Side-chain edits to a nanobody against a Thermococcus DUF4258 protein

The target was a DUF4258 domain-containing protein from Thermococcus.

Target sequence: MDFTKFVAMLRSKSISDVTVTPHCGYRLQVRGIPKGLVKELLYNPQGLRGVIQQAPEGRFKLYYAYTEDKDLIIIVDARHVKSKLKLTVVTVFPQPSKRRTKVKEYGGEE

Starting nanobody, numbered sequentially rather than by an antibody scheme: QVQLVESGGGMVQPGGSLRLSCAASGFTFNNYFMAWVRRAPGKGPEWVSTIGPRGYVTYYADSVKGRFTISRDNAKNTLYLQMNSLKPEDTALYYCARVYRKSTLPGLGGLDYWGQGTQVTVSS

All structures and outcomes described here were predicted by a structural model and have not been verified by experiment.

Step 1. Val57→Met lengthened a CDR2 side chain that lay against the target's Pro34, Gly36, Leu37 and Glu40. Upon this edit, the complex was predicted to form far less readily than with the starting design, which served as the template. No reliable pose emerged. The valine sat close against a target helix, where there may have been too little room for methionine.

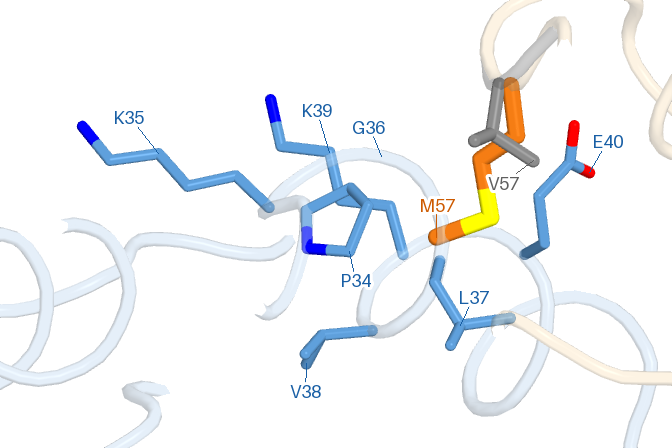
Val57→Met overlaid on the template's pose, with the old side chain gray, the new one orange and target residues, including Pro34, Gly36, Leu37 and Glu40, blue. Only one of the repeated predictions is pictured each time, with dashes for its possible hydrogen bonds; some don't hold up in repeat predictions, and the text doesn't count them.

Step 2. Tyr56→Gly removed a CDR2 ring that covered the target's Gly36, Lys39, Glu40 and Tyr43. With this edit, the computed affinity fell sharply, and the model could not place the nanobody with confidence. Glycine probably left that face of the helix uncovered, and may also have loosened the loop.

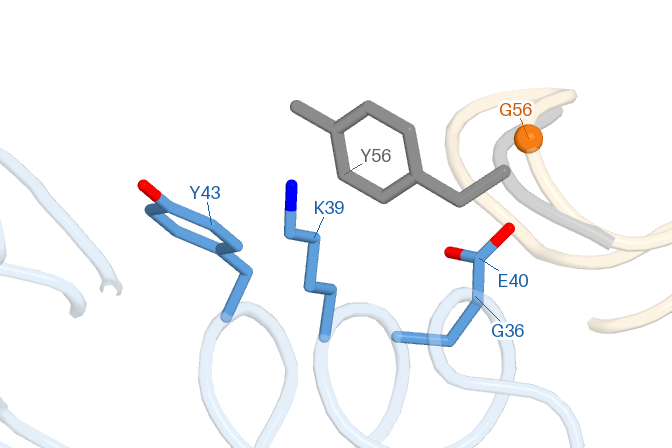
Tyr56→Gly overlaid on the template's pose, beside target Gly36, Lys39, Glu40 and Tyr43.

Step 3. Arg54→Lys changed a CDR2 residue that rested on the target's Tyr43 and hydrogen-bonded through its backbone to target Glu40. Predicted binding deteriorated greatly, leaving no dependable pose. Since lysine kept the charge, arginine's reach or its flat guanidinium group may have been what mattered.

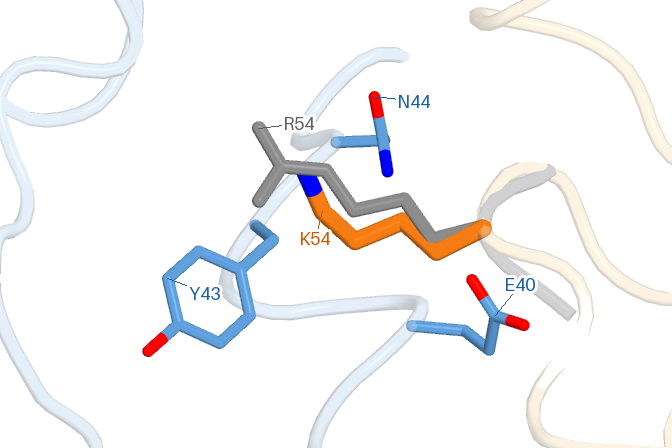
Arg54→Lys superposed on the template's pose, near target Glu40, Tyr43 and Asn44.

Step 4. Val57→Ser came with Arg101→Thr in CDR3. The valine touched the target helix around Leu37, and the arginine hydrogen-bonded to the target backbone at Gln46 and Glu109. Upon these edits, the modelled complex formed much less readily, and its geometry was uncertain. Serine likely gave up nonpolar packing, though the two effects could not be separated.

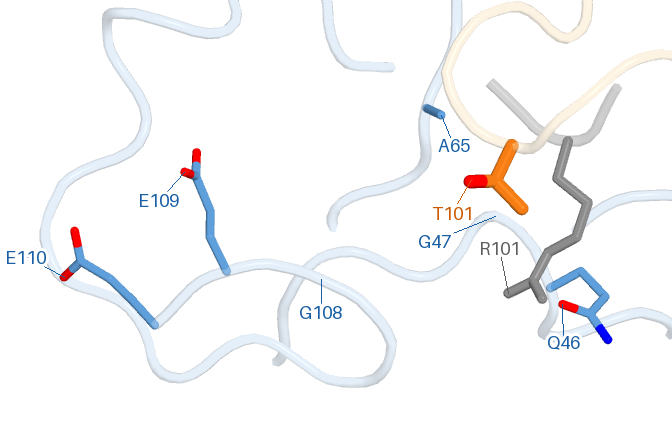
Arg101→Thr among target residues including Gln46, Glu109 and Glu110.

Step 5. Tyr59→His altered a CDR2 residue that grazed the target's Pro34 and Leu37, while Leu105→Thr altered a CDR3 residue lying on target Tyr66 and Thr67. With both, the expected affinity dropped steeply, and no convincing pose remained. Each replacement was smaller and more polar, so either could have weakened hydrophobic contact.

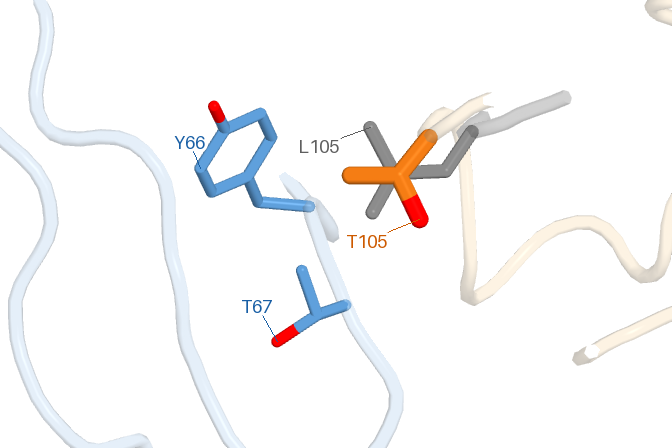
Leu105→Thr beside target Tyr66 and Thr67.

Step 6. Val57→Leu enlarged the side chain facing target Gly36 and Leu37, and Arg101→Pro replaced the arginine that reached target Gln46 and Glu109. Modelled binding deteriorated severely, with no trustworthy contacts to inspect. Taken with methionine and serine, leucine suggested that position 57 needed valine's particular shape, although this pair did not isolate it.

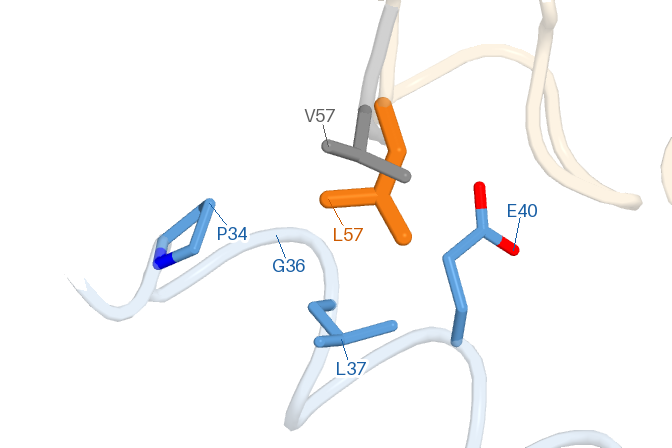
Val57→Leu overlaid on the template's pose, facing target Pro34, Gly36, Leu37 and Glu40.

Step 7. Gly52→Pro changed a CDR2 residue just within reach of target Glu40, and Leu105→Ile moved the branch point of the side chain on target Tyr66 and Thr67. Upon these edits, the complex was predicted to form far less readily, without a settled pose. Proline may have distorted CDR2, or branching next to the backbone may have fitted poorly at 105.

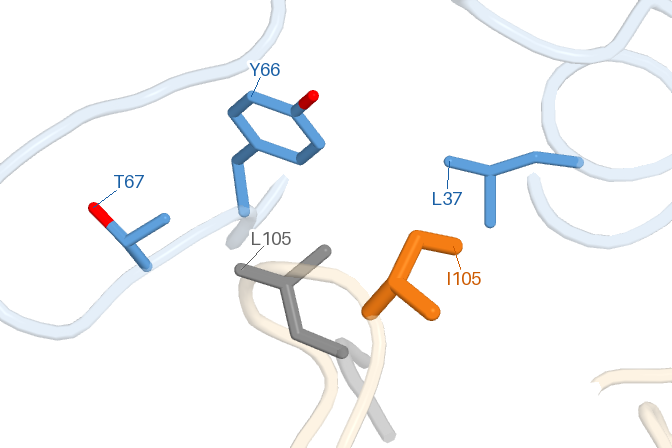
Leu105→Ile superposed on the template's pose, near target Leu37, Tyr66 and Thr67.

Step 8. Tyr56→Ala trimmed the side chain spanning the target helix from Gly36 to Tyr43, and Leu105→Tyr replaced the leucine on target Tyr66 and Thr67. With this pair, the computed affinity fell a long way, and the nanobody had no clear placement. The result echoed glycine at 56, making lost helix coverage a plausible cause and leaving Tyr105 unjudged.

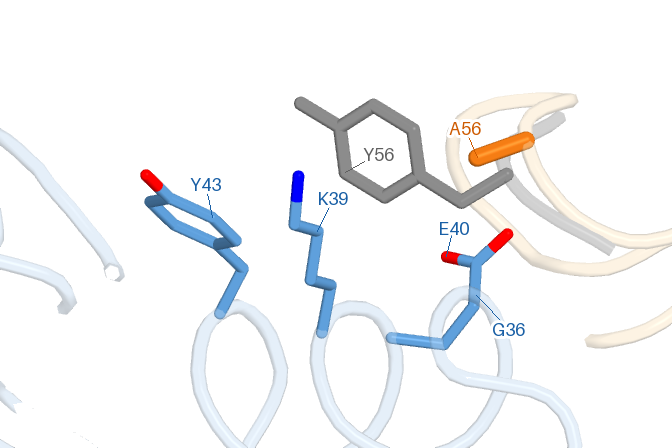
Tyr56→Ala overlaid on the template's pose, beside target Gly36, Lys39, Glu40 and Tyr43.

Step 9. Thr104→Ile changed a CDR3 residue that hydrogen-bonded to the backbone of target Tyr66. Predicted binding improved, and this variant became the template. Ile104 nestled against the target's Leu37, Leu41 and Tyr66, with a main-chain hydrogen bond to the Tyr66 backbone. Isoleucine kept threonine's branching but exchanged the hydroxyl for hydrocarbon, which probably suited this nonpolar patch.

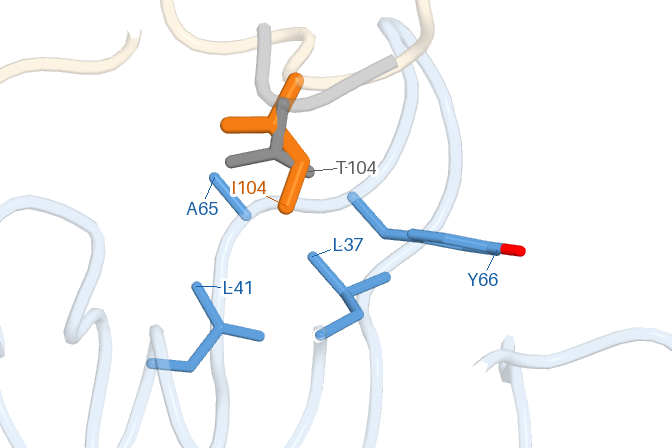
Thr104→Ile with target Leu37, Leu41, Ala65 and Tyr66.

Step 10. Gly52→Arg and Pro53→His changed neighbours in CDR2, where the glycine skimmed target Glu40 and the proline pressed against it. Upon these edits, the modelled complex formed far less readily and lacked a reliable pose. Arginine might have paired with the glutamate, but the added bulk or the loss of proline's rigidity likely disturbed the turn around it.

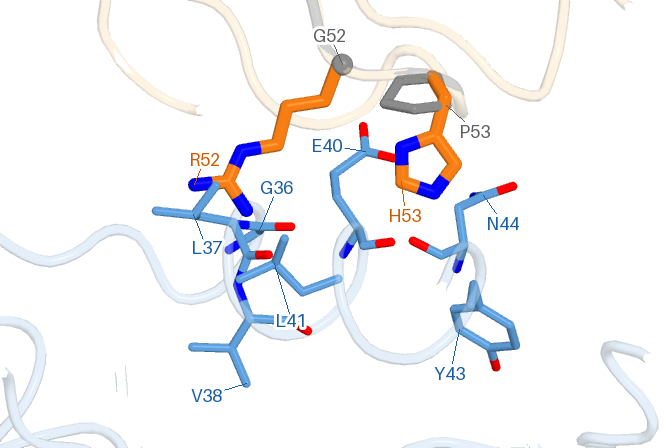
Gly52→Arg and Pro53→His overlaid on the template's pose, near target residues including Leu37, Glu40 and Asn44.

Step 11. Asn31→Asp changed a CDR1 residue that hydrogen-bonded to target Lys13 and touched target Gln46, while Tyr56→Lys replaced the ring on the target helix. With these edits, the predicted affinity fell heavily, and no pose could be trusted. Lysine would have brought a positive charge near the target's Lys39, a possible repulsion, though Asp31 may have contributed.

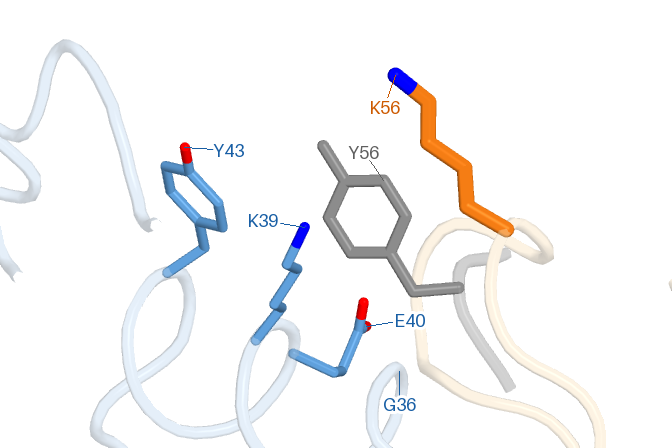
Tyr56→Lys beside target Gly36, Lys39, Glu40 and Tyr43.

Step 12. Tyr56→Leu replaced the same helix-covering ring, and Ser103→Asn changed a CDR3 residue that only brushed target Tyr66, Thr67 and Glu68. Computed binding improved, and both edits joined Ile104 in the template. Leu56 kept the contacts with target Gly36, Lys39, Glu40 and Tyr43, Asn103 stayed peripheral, and the binder's Val57 lost its backbone hydrogen bond to Glu40. Leucine apparently reached far enough to stand in for the ring, but the contacts did not explain the gain.

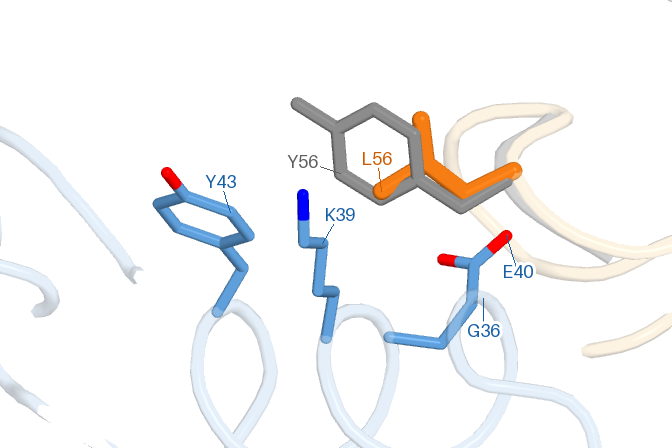
Tyr56→Leu against target Gly36, Lys39, Glu40 and Tyr43.

Step 13. Asn31→His replaced the partner of target Lys13, and Val57→Glu replaced the valine on target Pro34, Gly36, Leu37 and Glu40. Upon these edits, the complex was predicted to form much less readily, with no well-defined arrangement. A carboxylate in a largely nonpolar site beside Glu40 was probably costly, whatever histidine contributed.

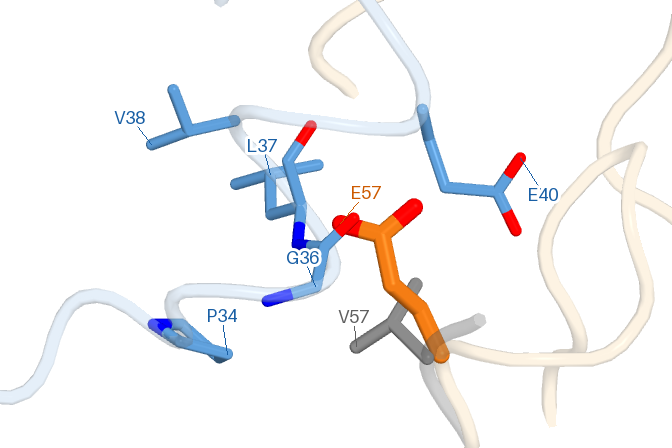
Val57→Glu superposed on the template's pose, near target Pro34, Gly36, Leu37 and Glu40.

Step 14. Asn31→Tyr enlarged the residue touching target Lys13 and Gln46, and Leu56→Val shortened the one spanning the target helix. With both, the expected affinity dropped sharply, and the model found no secure pose. Valine, like glycine and alanine, may have been too short at 56, while tyrosine may have crowded position 31.

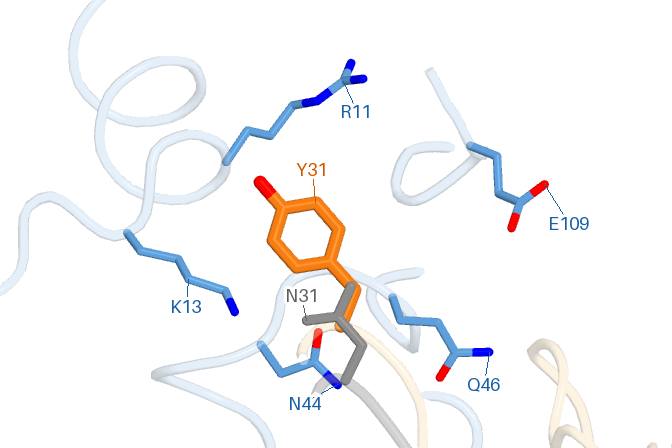
Asn31→Tyr among target residues including Lys13, Asn44 and Gln46.

Step 15. Leu56→Tyr restored the original ring on the target helix, and Arg101→Pro removed an arginine that now hydrogen-bonded to target Gln46 and the backbone of target Glu110. Predicted binding remained comparable, so the template was kept. Tyr56 made the same contacts as leucine, and Pro101 scarcely reached target Gln46 and Ala65. However, the binder's Tyr32 gained packing and a hydrogen bond with Gln46, and its Val57 regained the backbone bond to target Glu40, perhaps in compensation. This tolerance of proline pointed to Leu57 as the likelier problem in step 6.

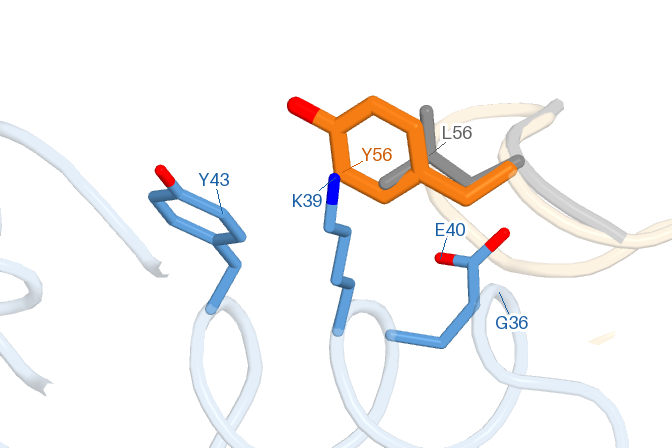
Leu56→Tyr against target Gly36, Lys39, Glu40 and Tyr43.

Step 16. Asn31→Asp put a charge on the residue touching target Lys13 and Gln46, and Asn103→Gly removed a side chain at the fringe of target Tyr66, Thr67 and Glu68. Upon these edits, the modelled complex formed less readily. Asp31 made a salt bridge with Lys13, but the binder's Leu56, Val57 and Arg101 lost their packing against target Tyr43, Glu40 and Gln46, respectively. Either edit may have shifted the nanobody enough to cost more than the ion pair returned.

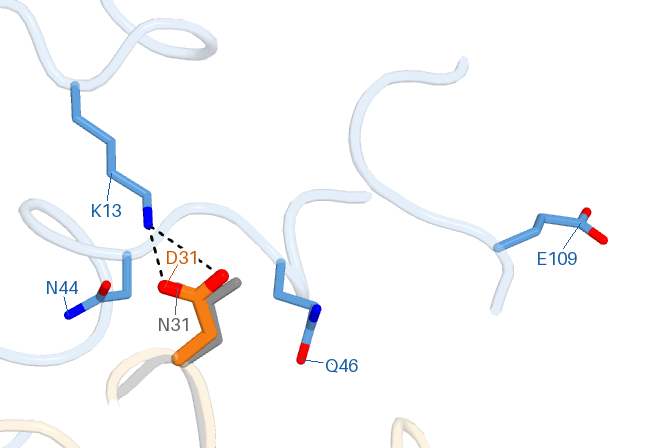
Asn31→Asp with target Lys13, Asn44, Gln46 and Glu109.

Step 17. Phe33→Arg replaced a CDR1 ring that leaned on target Leu37. With this edit, the computed affinity fell steeply, and no credible pose survived. The likely reason was the exchange of a hydrophobic contact for a charge that would be expensive to bury against leucine.

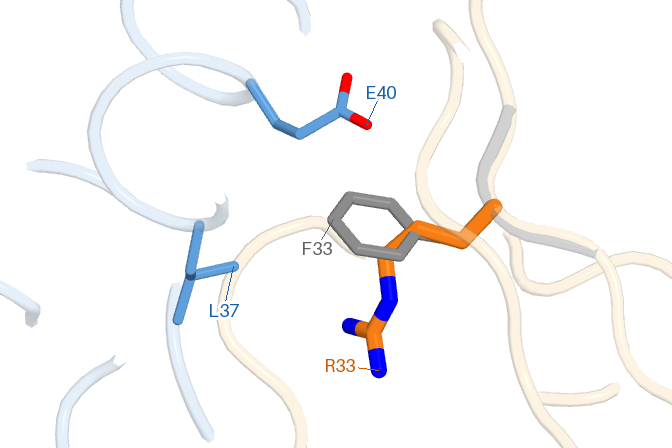
Phe33→Arg overlaid on the template's pose, near target Leu37 and Glu40.

Step 18. Arg54→Thr and Arg101→Asn removed two arginines, the first lying on target Tyr43 and the second bonded to target Gln46 and Glu110. Predicted binding deteriorated greatly. Thr54 added packing and a hydrogen bond with target Glu40, and Asn101 bonded to the target's Arg49 and Gln46 backbone. However, position 54 no longer lay on Tyr43, and the binder's Val57 lost its packing against Glu40. Together with step 3, this suggested that new hydrogen bonds could not make up for Arg54, though Asn101 may have shared the blame.

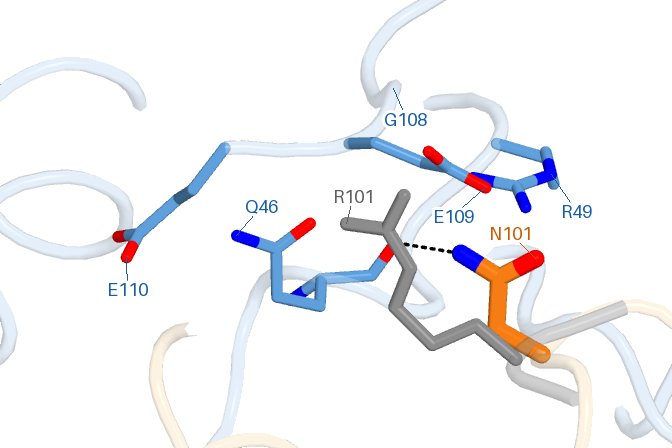
Arg101→Asn among target residues including Gln46, Arg49 and Glu110.

Step 19. Arg101→Ile replaced the arginine bonded to target Gln46 and Glu110, and Leu105→Tyr replaced the leucine on target Tyr66 and Thr67. Upon these edits, the complex was predicted to form more readily, and both were kept. Ile101 lay against Gln46 without the arginine's hydrogen bonds, while Tyr105 preserved leucine's packing and added a main-chain bond to the Tyr66 backbone. Firmer pairing with that target strand may explain the gain, but neither edit was tested alone. The loss in step 8 now looked more attributable to Ala56.

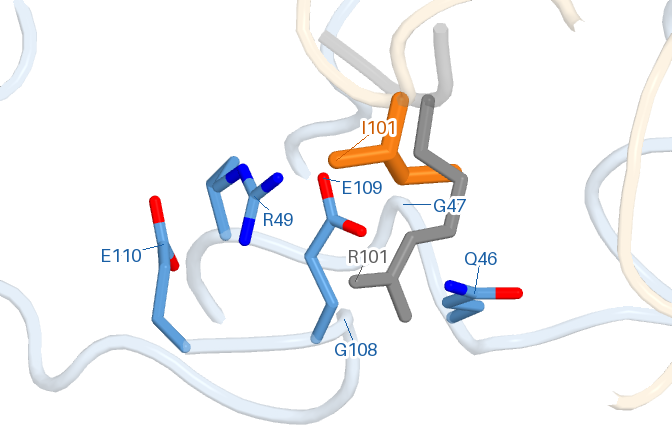
Arg101→Ile among target residues including Gln46, Arg49 and Glu110.

The design from step 19 was the best overall, with predicted binding far better than at the start. It carried Tyr56→Leu, Arg101→Ile, Ser103→Asn, Thr104→Ile and Leu105→Tyr.

Final sequence: QVQLVESGGGMVQPGGSLRLSCAASGFTFNNYFMAWVRRAPGKGPEWVSTIGPRGLVTYYADSVKGRFTISRDNAKNTLYLQMNSLKPEDTALYYCARVYIKNIYPGLGGLDYWGQGTQVTVSS

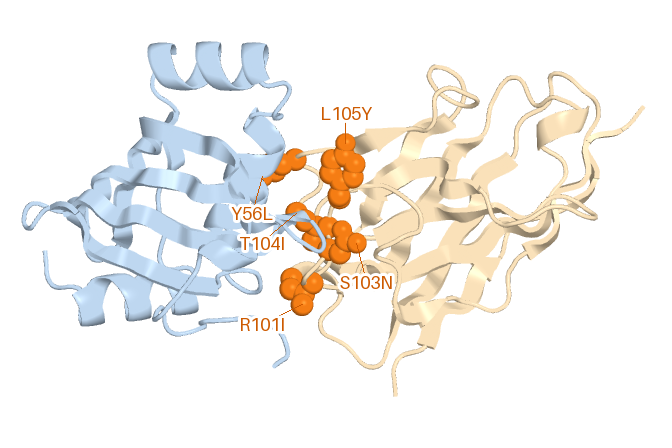
The whole final complex, with the target pale blue, the binder pale orange and side chains that differ from the start as orange spheres.

Against the target helix, the predictions favored a CDR2 turn that offered the backbone of residues 54 to 56 to the target's Glu40. They preferred arginine at 54, over target Tyr43, a sizeable uncharged side chain such as leucine or tyrosine at 56, and valine at 57. In CDR1, they favored Phe33 on target Leu37 and a neutral Asn31 beside target Lys13.

In CDR3, they favored hydrophobic side chains combined with backbone pairing to target Tyr66. Isoleucine at 104 was the only gain traced to a single edit, while tyrosine at 105 and isoleucine at 101 were favored as a pair. Position 101 did not need a charge, although the binder's Arg98 and Lys102, never edited, formed salt bridges with target Glu109 and Glu110 in the final model.

The predictions argued against replacing the binder's Arg54 or Val57, placing a short or charged residue at 56, or putting a charge at 33. On the weaker evidence of paired edits, they also disfavored changing Asn31, Gly52 or Pro53, and using threonine or isoleucine at 105. An added salt bridge or hydrogen bond did not improve predicted binding when packing along the target helix was lost with it.